Designing a nanobody against a DUF1801 domain-containing protein

An arginine projects from a helix of the target, a DUF1801 domain-containing protein, beside a strip of nonpolar side chains and several loop residues. This is the site the nanobody faces. Nothing here is measured: all structures and effects on binding are computed.

Target sequence: MAETSTGLSATERAAVKQRAKELRDQEKAGKSREAGTAAVLEAIAKLGDDDRSLAEGLHRVVGEVAPQLVPKTYYGFPGYANDEGKVVLFLKPSSKFKERYATFTFEDRSTLDDGDIWAVAFAAHRWSPAVEKKVRELVKAATA

Starting nanobody: EVQLVESGGGLVQAGGSLRLSCVASGITSNLYHMAWYRQPPGNERDWVATILRNMTLYADSVKGRFTVSRDNAKNTLYLQMNSLEPEDTATYYCWDDYDEIWGQGTLVTVSS

The predicted pose of the binder on its target:
């Protein structure tokens, strides 16, 4: 046990170890879309109902709107990477951190820039027609 | 473009010490979340150590023997390796988690 890690919670330490295993598995699989899809679907299957509805919806929307992105887990979360293998967006489930909402998060490679300030993270409770409409707009904008 | 260049690898006798360096260029994260990995001959790449903010985490196999640190003025990540064992023989890689990029690796060979 690391008794000096005042800046690293137990959750953060677990995430670091999870990431290490994830990177090893992804290196072994190479850039296989099939392997990335399997990993993302496995991650989705473990989620509770509301988080899973969001992840399933996102997976479908990305496949329809930005099919060039390759599914790829990011710290065990459902994510989607560009042709360089770098994650552009992912879903942070609410249950992982005991939060009241999940978050659609857009990384530095996304193209959501709008002036000098813009949103890159969007809270959601569950999938709905309104959420789908917004997510489609965001994914399209983030991958333009 | 972010680039990571490792150096400091070489041949060392068991029980010896070695310090690896990873010089970063084009970095946007100020070495905020960096890690060392190693790939023993014929094996998969294994995690060694992580530095996140000012905190460090180590694989059990190296805890107490290896120390990760950074010098932001030189954009350099270090891995101090003491009490080296033949099992530490590997190509050591620097990883920038923010930019998701690997260095080219530096070979460390520990002779018995």
């Amino acid at each position: 046990m690391a008794e000096t890690s005042t800046g690293l919670s137990a959750t953060e330490r677990a995430a670091v170890k999870q990431r290490a295993k994830e990177l090893r598995d992804q290196e072994k699989a190479g850039k296989s879309r099939e392997a990335g899809t399997a990993a993302v679907l496995e991650a989705i299957a473990k989620l509770g109902d509301d988080d899973r509805s969001l992840a399933e919806g996102l997976h479908r929307v990305v496949g329809e709107v930005a099919p060039q992105l390759v599914p790829k887990t990011y710290y065990g979360f459902p994510g989607y990477a560009n042709d360089e293998g770098k994650v552009v967006l992912f879903l942070k489930p609410s249950s992982k951190f005991k939060e009241r909402y999940a978050t659609f998060t857009f990384e530095d490679r996304s193209t959501l820039d709008d002036g000098d300030i813009w949103a890159v993270a969007f809270a959601a409770h569950r999938w709905s027609p309104a959420v789908e409409k917004k997510v489609r707009e965001l994914v399209k904008a983030a991958t333009a | 473009e972010v680039q990571l260049v490792e150096s400091g690898g070489g041949l060392v006798q068991a029980g010896g010490s070695l310090r690896l360096s990873c010089v970063a260029s084009g970095i946007t994260s100020n070495l905020y979340h960096m890690a060392w990995y190693r790939q023993p001959p014929g094996n998969e790449r294994d995690w060694v150590a992580t530095i996140l903010r000012n905190m460090t985490l180590y694989a059990d196999s190296v805890k107490g023997r290896f120390t990760v640190s950074r010098d932001n003025a030189k954009n350099t990540l270090y891995l101090q390796m003491n009490s080296l064992e033949p099992e530490d023989t590997a190509t050591y890689y620097c990883w920038d988690d923010y930019d998701e990029i690997w260095g080219q690796g530096t070979l460390v060979t520990v002779s018995s």

Residues are numbered sequentially along each chain, with no antibody scheme applied. The arginine is target Arg19, which starts out in salt bridges with Asp97 and Glu100 of the binder's CDR3. The strip comprises target Val16, Ala20 and Leu23, covered by binder Tyr37, Trp47, Thr50, Leu57 and Trp95. At one end, CDR2 meets target Leu8 and Glu12; at the other, acidic framework residues pair with target Arg24 and Lys28. Each trial modifies the running best, initially the starting nanobody, and only improvements are carried forward.

Trial 1. What is the effect of D97F on binding to the target? Prediction: strongly negative. Binder Asp97 forms a salt bridge with target Arg19 and both hydrogen-bonds to and rests against target Tyr75. Phenylalanine could lie against a tyrosine, but it offers neither the charge nor the oxygen atoms for these polar contacts, which probably explains the loss. The variant cannot be placed reliably on the target, so its own contacts are unknown.

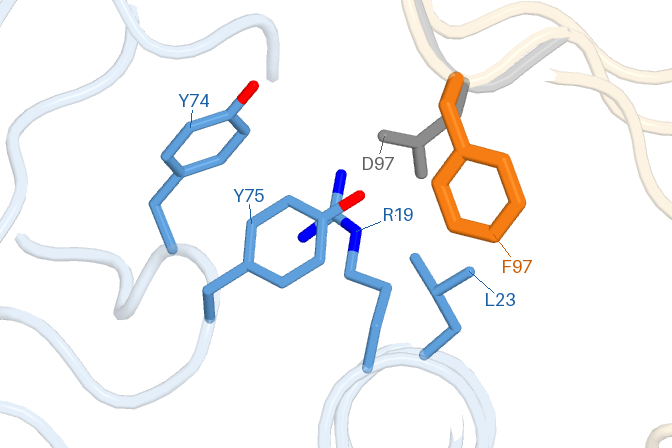
D97F is laid onto the earlier pose, with the old side chain gray, the new one orange, and target Arg19, Leu23, Tyr74 and Tyr75 blue. Only one of the repeated predictions is pictured each time, with dashes for its possible hydrogen bonds; the discussion ignores those that don't recur across predictions.

Trial 2. Does T50N leave the nanobody binding better or worse than the running best? Prediction: worse. Binder Thr50, in CDR2, sits against target Val16, whereas the asparagine variant has no dependable binding geometry. Threonine has a methyl group to offer a nonpolar neighbor, and a polar amide is plausibly a poorer match for valine.

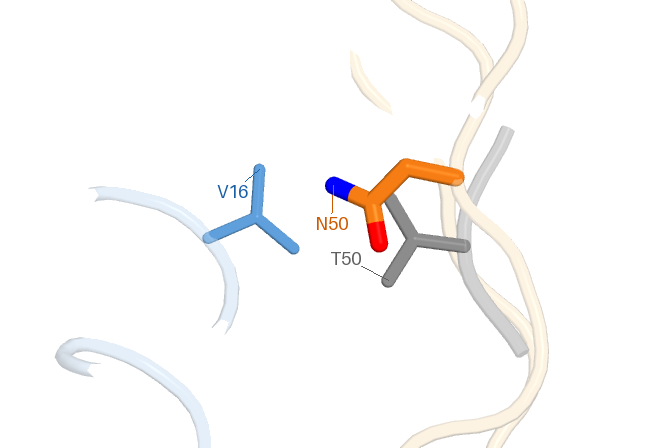
T50N is shown beside target Val16.

Trial 3. Were the binder to carry T50Y+D99P, how would it fare against the target? Prediction: likely far worse than the running best. Binder Thr50 touches target Val16, and the backbone of binder Asp99, in CDR3, hydrogen-bonds to target Arg109. With both replaced, the nanobody's placement is uncertain. Tyrosine may crowd the helix and proline may distort CDR3, but their effects cannot be separated.

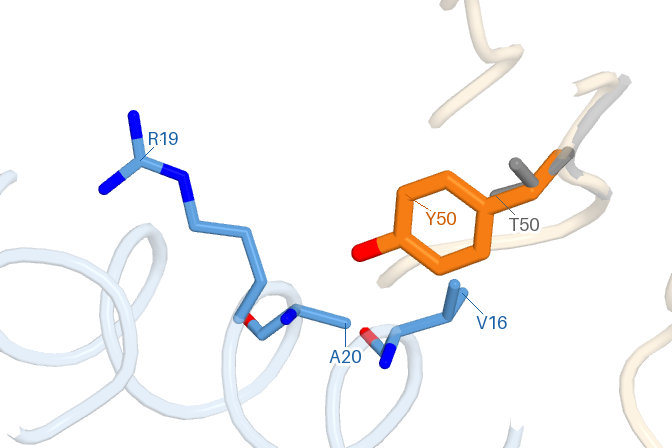
T50Y is laid onto the earlier pose near target Val16, Arg19 and Ala20.

Trial 4. Is the R53L variant a poorer binder than the running best? Prediction: yes, a much poorer one. Binder Arg53, in CDR2, makes a salt bridge with Glu12 on the target helix. Leucine is shorter and uncharged, and no convincing complex emerges with it. The charge pair probably helps secure this end of the interface.

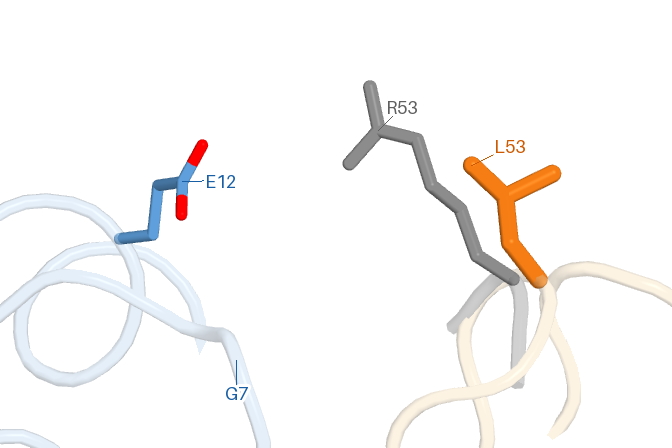
R53L is shown with target Gly7 and Glu12.

Trial 5. What effect does T50F+R53K have on binding? Prediction: a large negative one. These CDR2 positions contact target Val16 and Glu12 respectively, and neither contact can be assessed in the poorly defined variant complex. Lysine keeps the positive charge but has less reach and fewer hydrogen-bond donors than arginine, while phenylalanine adds considerable bulk against the helix. Either substitution, or both, could be responsible.

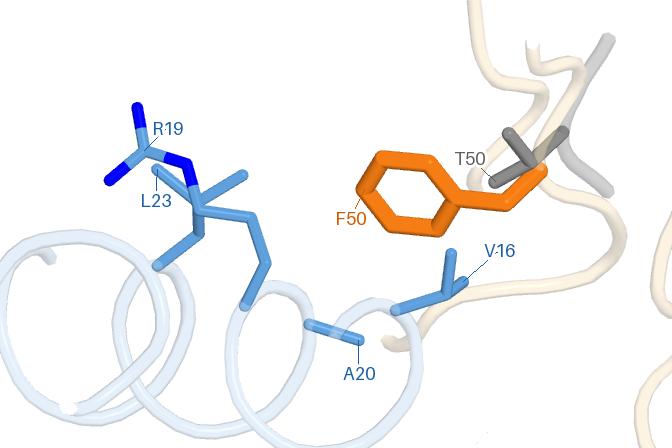
T50F is shown with target Val16, Arg19, Ala20 and Leu23.

Trial 6. Is binding better or worse with D97M+Y98W? Prediction: far worse. In CDR3, binder Asp97 engages target Arg19 and Tyr75, while binder Tyr98 only grazes target Asp108 and Arg109. The variant finds no clear position on the target. Losing the aspartate's charge is a plausible cause, though the larger tryptophan ring may also contribute.

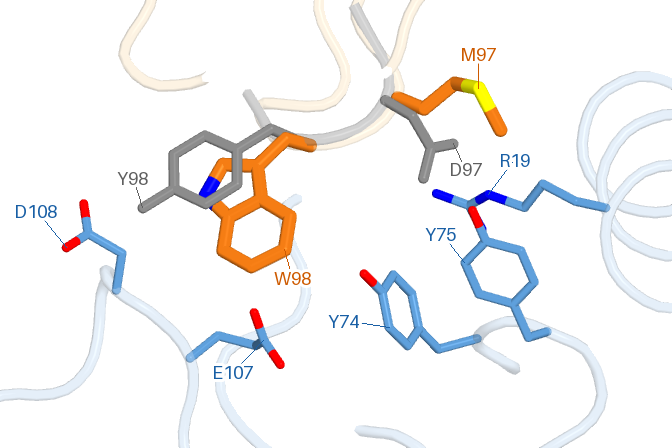
D97M+Y98W is laid onto the earlier pose near target Arg19, Tyr74, Tyr75, Glu107 and Asp108.

Trial 7. How would a binder carrying L57M fare relative to the running best? Prediction: likely better. Binder Leu57, in CDR2, lies against target Arg13 and Val16. Methionine keeps both contacts and also reaches target Leu8 and Lys17. Its longer, unbranched side chain seems suited to this surface, where the hydrocarbon stems of arginine and lysine can extend the nonpolar patch. L57M is carried forward.

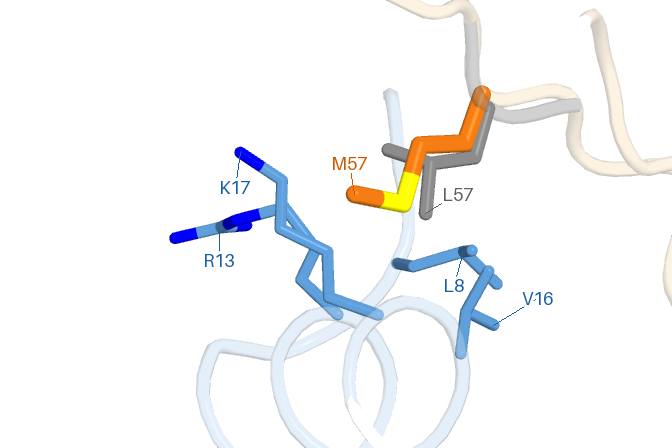
L57M is shown with target Leu8, Arg13, Val16 and Lys17.

Trial 8. Does E100L make a poorer binder than the running best? Prediction: yes, by a wide margin. In the running best, Glu100 of CDR3 forms salt bridges with target Arg19 and Arg109, leans on the latter, and hydrogen-bonds to the backbone of target Val87. A leucine side chain can make none of those polar interactions, which may be why the variant lacks a trustworthy bound arrangement.

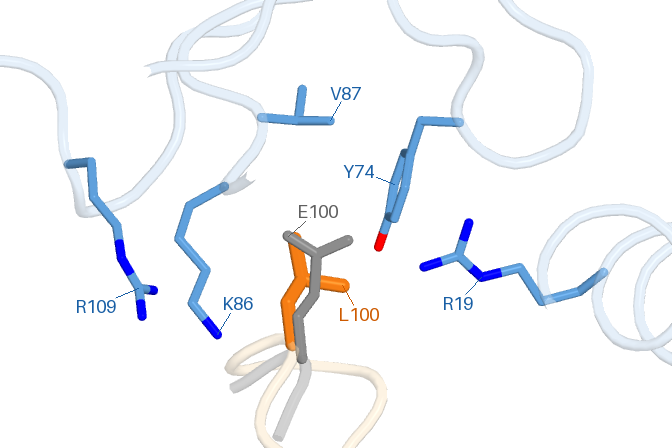
E100L is shown with target Arg19, Tyr74, Lys86, Val87 and Arg109.

Trial 9. What is the effect of Y98R+E100D on binding? Prediction: strongly negative. In the running best, binder Tyr98 has a backbone hydrogen bond to target Arg109, and binder Glu100 links target Arg19, Arg109 and Val87. The variant's contacts are unresolved. Aspartate retains the charge but may fall short of these partners, and the new arginine may be repelled by target Arg109. Neither explanation is isolated here.

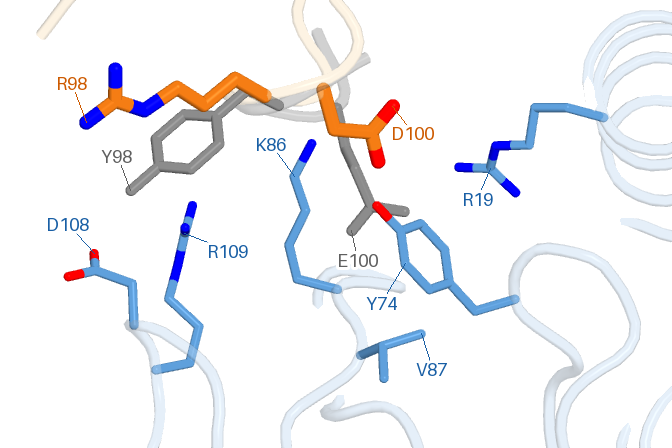
Y98R+E100D is shown with target Arg19, Tyr74, Lys86, Val87, Asp108 and Arg109.

Trial 10. Does E100Q leave the nanobody binding better or worse than the running best? Prediction: better. Binder Gln100 gives up the salt bridges to target Arg19 and Arg109, keeps the hydrogen bond to the backbone of target Val87, and settles against target Tyr74, Lys86 and Val87. Elsewhere, binder Trp102 gains contact with target Leu23. Taken with the leucine result, this suggests that length and a polar tip matter more here than charge. E100Q joins L57M in the running best.

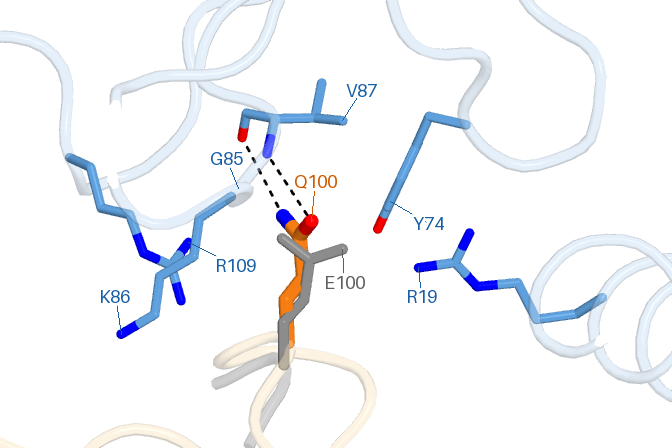
E100Q is shown with target Arg19, Tyr74, Gly85, Lys86, Val87 and Arg109.

Trial 11. Were the binder to carry L52G, how would it fare? Prediction: likely far worse than the running best. Binder Leu52, in CDR2, makes a nonpolar contact with Leu8 in a target loop. Glycine removes the side chain and loosens the backbone, and either change could account for the variant's ill-defined placement.

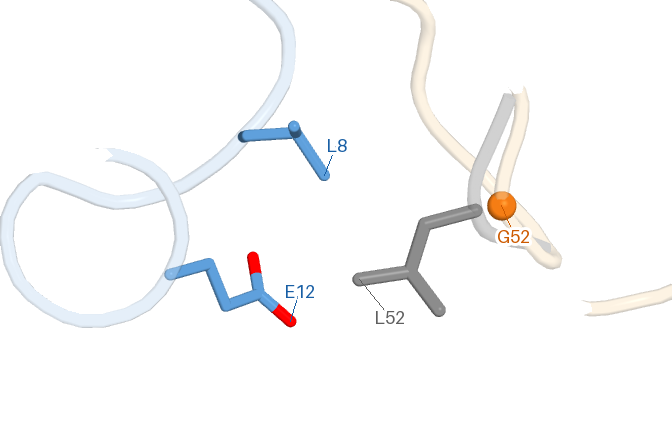
L52G is laid onto the earlier pose near target Leu8 and Glu12.

Trial 12. Is the Q100W variant a poorer binder than the running best? Prediction: yes, much poorer. Binder Gln100 fits against target Tyr74, Lys86 and Val87 while bonding to that valine's backbone. Tryptophan yields no reliable complex. Although it can donate a hydrogen bond, its broad, rigid ring probably cannot reproduce the fit of a slender amide.

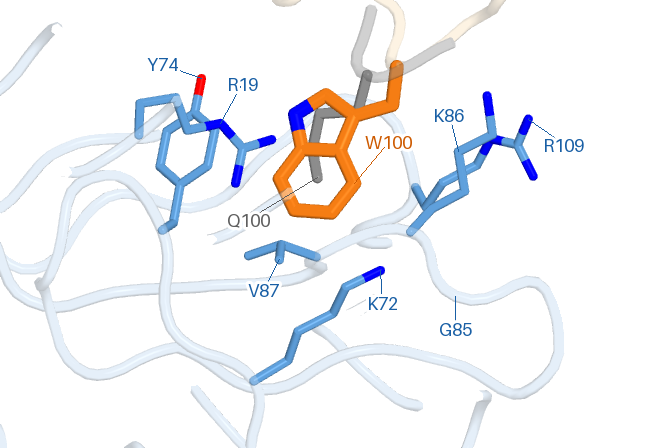
Q100W is shown with target residues including Arg19, Tyr74, Lys86 and Val87.

Trial 13. What effect does D97Q have on binding? Prediction: a strongly negative one. Binder Asp97 still pairs with target Arg19 and hydrogen-bonds to target Tyr75, whereas the glutamine variant cannot be positioned with confidence. Glutamine is polar, but longer and neutral. An amide suits binder position 100, yet position 97 appears to need the charge, the short reach, or both.

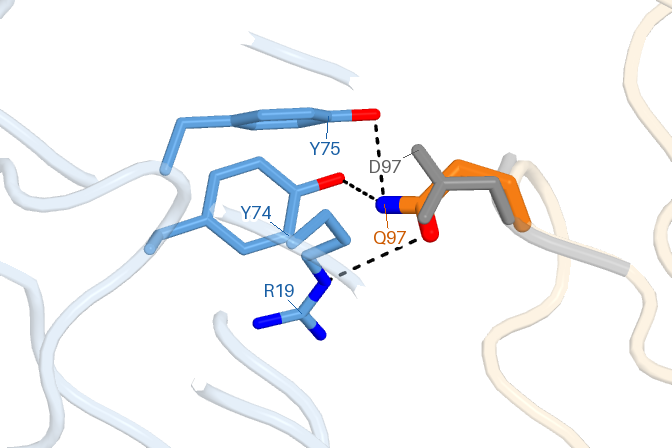
D97Q is shown with target Arg19, Tyr74 and Tyr75.

Trial 14. Is binding better or worse with L52F? Prediction: far worse. Binder Leu52 rests on target Leu8, and although phenylalanine is also nonpolar, the bound geometry becomes uncertain. Since glycine fares badly too, this CDR2 position seems to call for leucine's particular size and shape.

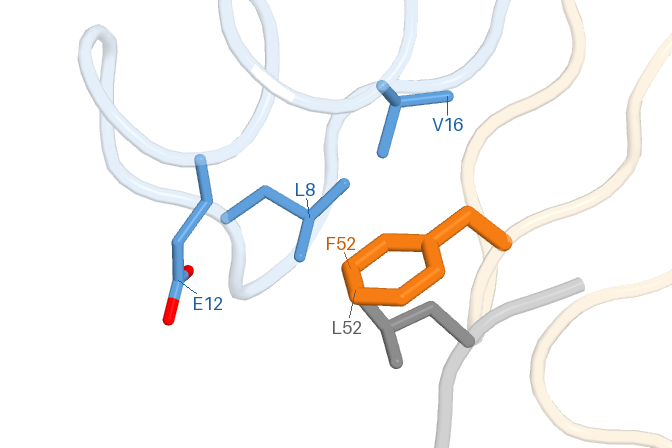
L52F is shown with target Leu8, Glu12 and Val16.

Trial 15. How would a binder carrying D97M alone fare against the target? Prediction: likely far worse than the running best. Methionine cannot replace binder Asp97's salt bridge to target Arg19 and is a weak hydrogen-bond partner for target Tyr75, which presumably explains why no clear binding mode appears. Previously tried with Y98W, this substitution is enough by itself to cause a large predicted loss.

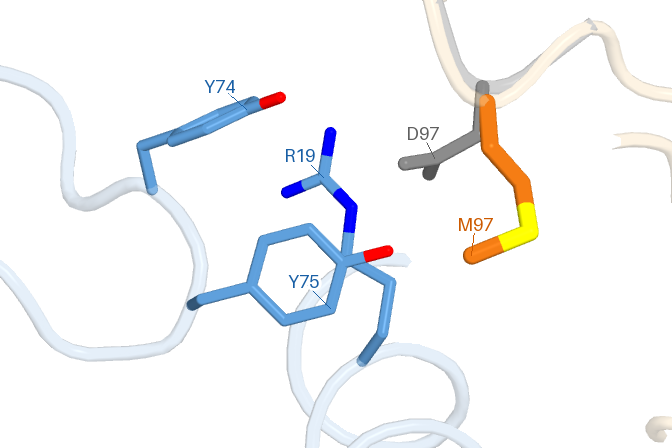
D97M is laid onto the earlier pose near target Arg19, Tyr74 and Tyr75.

Trial 16. Does T50I make a poorer binder than the running best? Prediction: yes, a far poorer one. Isoleucine might seem a natural partner for target Val16, which binder Thr50 touches, but the variant has no well-defined seat on the helix. With polar asparagine also unfavorable, the position may depend on threonine's compact shape or its combination of methyl and hydroxyl groups. The valine contact alone does not explain the result.

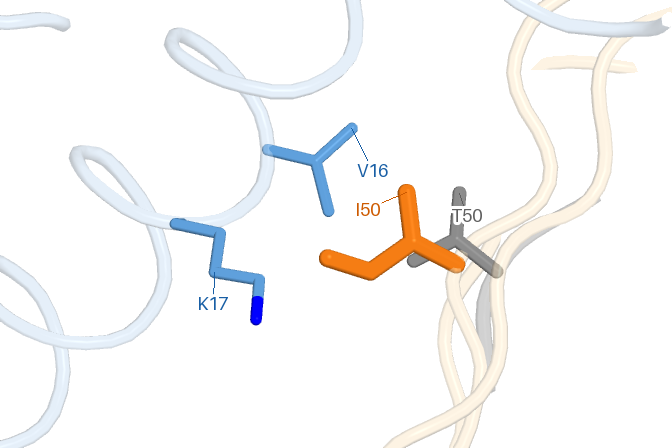
T50I is laid onto the earlier pose near target Val16 and Lys17.

Trial 17. What is the effect of L52R+Q100D on binding? Prediction: strongly negative. Binder Leu52 meets target Leu8, and binder Gln100 reaches the backbone of target Val87; where their replacements sit is unclear. Arginine brings charge to a nonpolar contact in CDR2, while aspartate may be too short for the hydrogen bond in CDR3. The loss cannot be assigned to either alone.

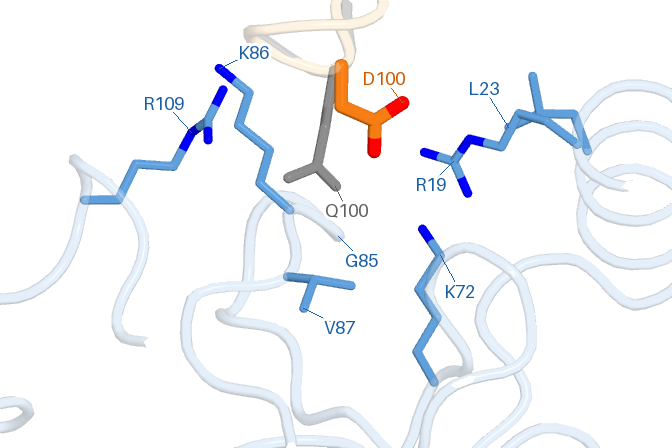
Q100D is laid onto the earlier pose near target residues including Arg19, Lys86, Val87 and Arg109.

Trial 18. Does M55H+T56V leave the nanobody binding better or worse than the running best? Prediction: better. In CDR2, binder His55 lies against target Gly7 and Leu8 just as methionine does, and binder position 56 has no consistent target contact before or after. Farther away, binder Tyr37 recovers the contact with target Leu23 seen in the starting design. The local contacts do not explain the gain, and neither substitution can be credited separately. Both are kept.

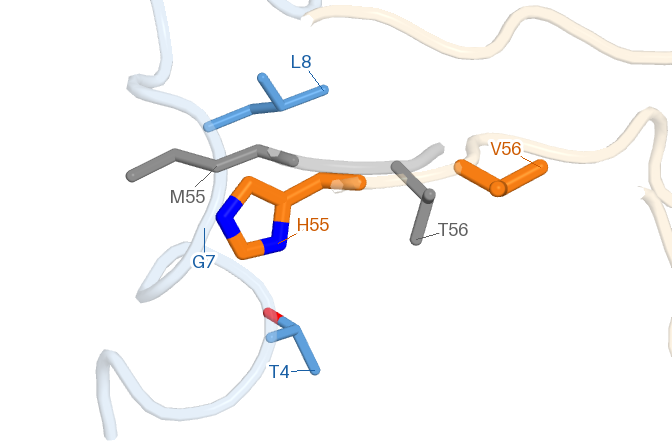
M55H+T56V is shown with target Thr4, Gly7 and Leu8.

The best design overall carries M55H+T56V+L57M+E100Q. It is predicted to bind far better than the starting nanobody, and its interface is modelled with confidence.

Final nanobody: EVQLVESGGGLVQAGGSLRLSCVASGITSNLYHMAWYRQPPGNERDWVATILRNHVMYADSVKGRFTVSRDNAKNTLYLQMNSLEPEDTATYYCWDDYDQIWGQGTLVTVSS

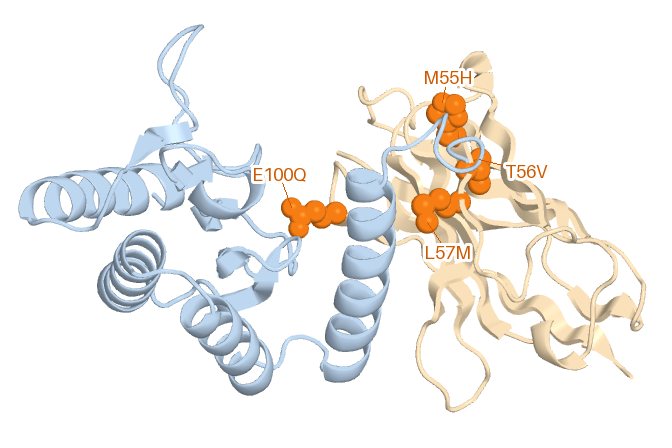
The final complex shows the target in pale blue and the binder in pale orange, with side chains that differ from the start as orange spheres.

What does this target want from a binder? The predictions favor nonpolar cover along its helix, flanked by matched charges. Binder Tyr37, Trp47, Trp95 and Trp102 together cover target Val16, Ala20 and Leu23. Binder Glu44 pairs with target Arg24 and Lys28, and binder Arg45 with target Glu27. None of these binder positions is varied, so their importance is inferred from contacts alone.

In CDR2, the predictions favor a compact threonine at 50 against target Val16, a leucine at 52 against target Leu8, an arginine at 53 for target Glu12, and a flexible methionine at 57 along the helix, with His55 and Val56 as a pair. In CDR3, they favor a short acid at 97 for target Arg19 and Tyr75, and a neutral glutamine at 100 that reaches the backbone of target Val87. They argue against uncharged replacements at binder positions 53 and 97, added bulk at 50, glycine or phenylalanine at 52, and nonpolar or bulky side chains at 100.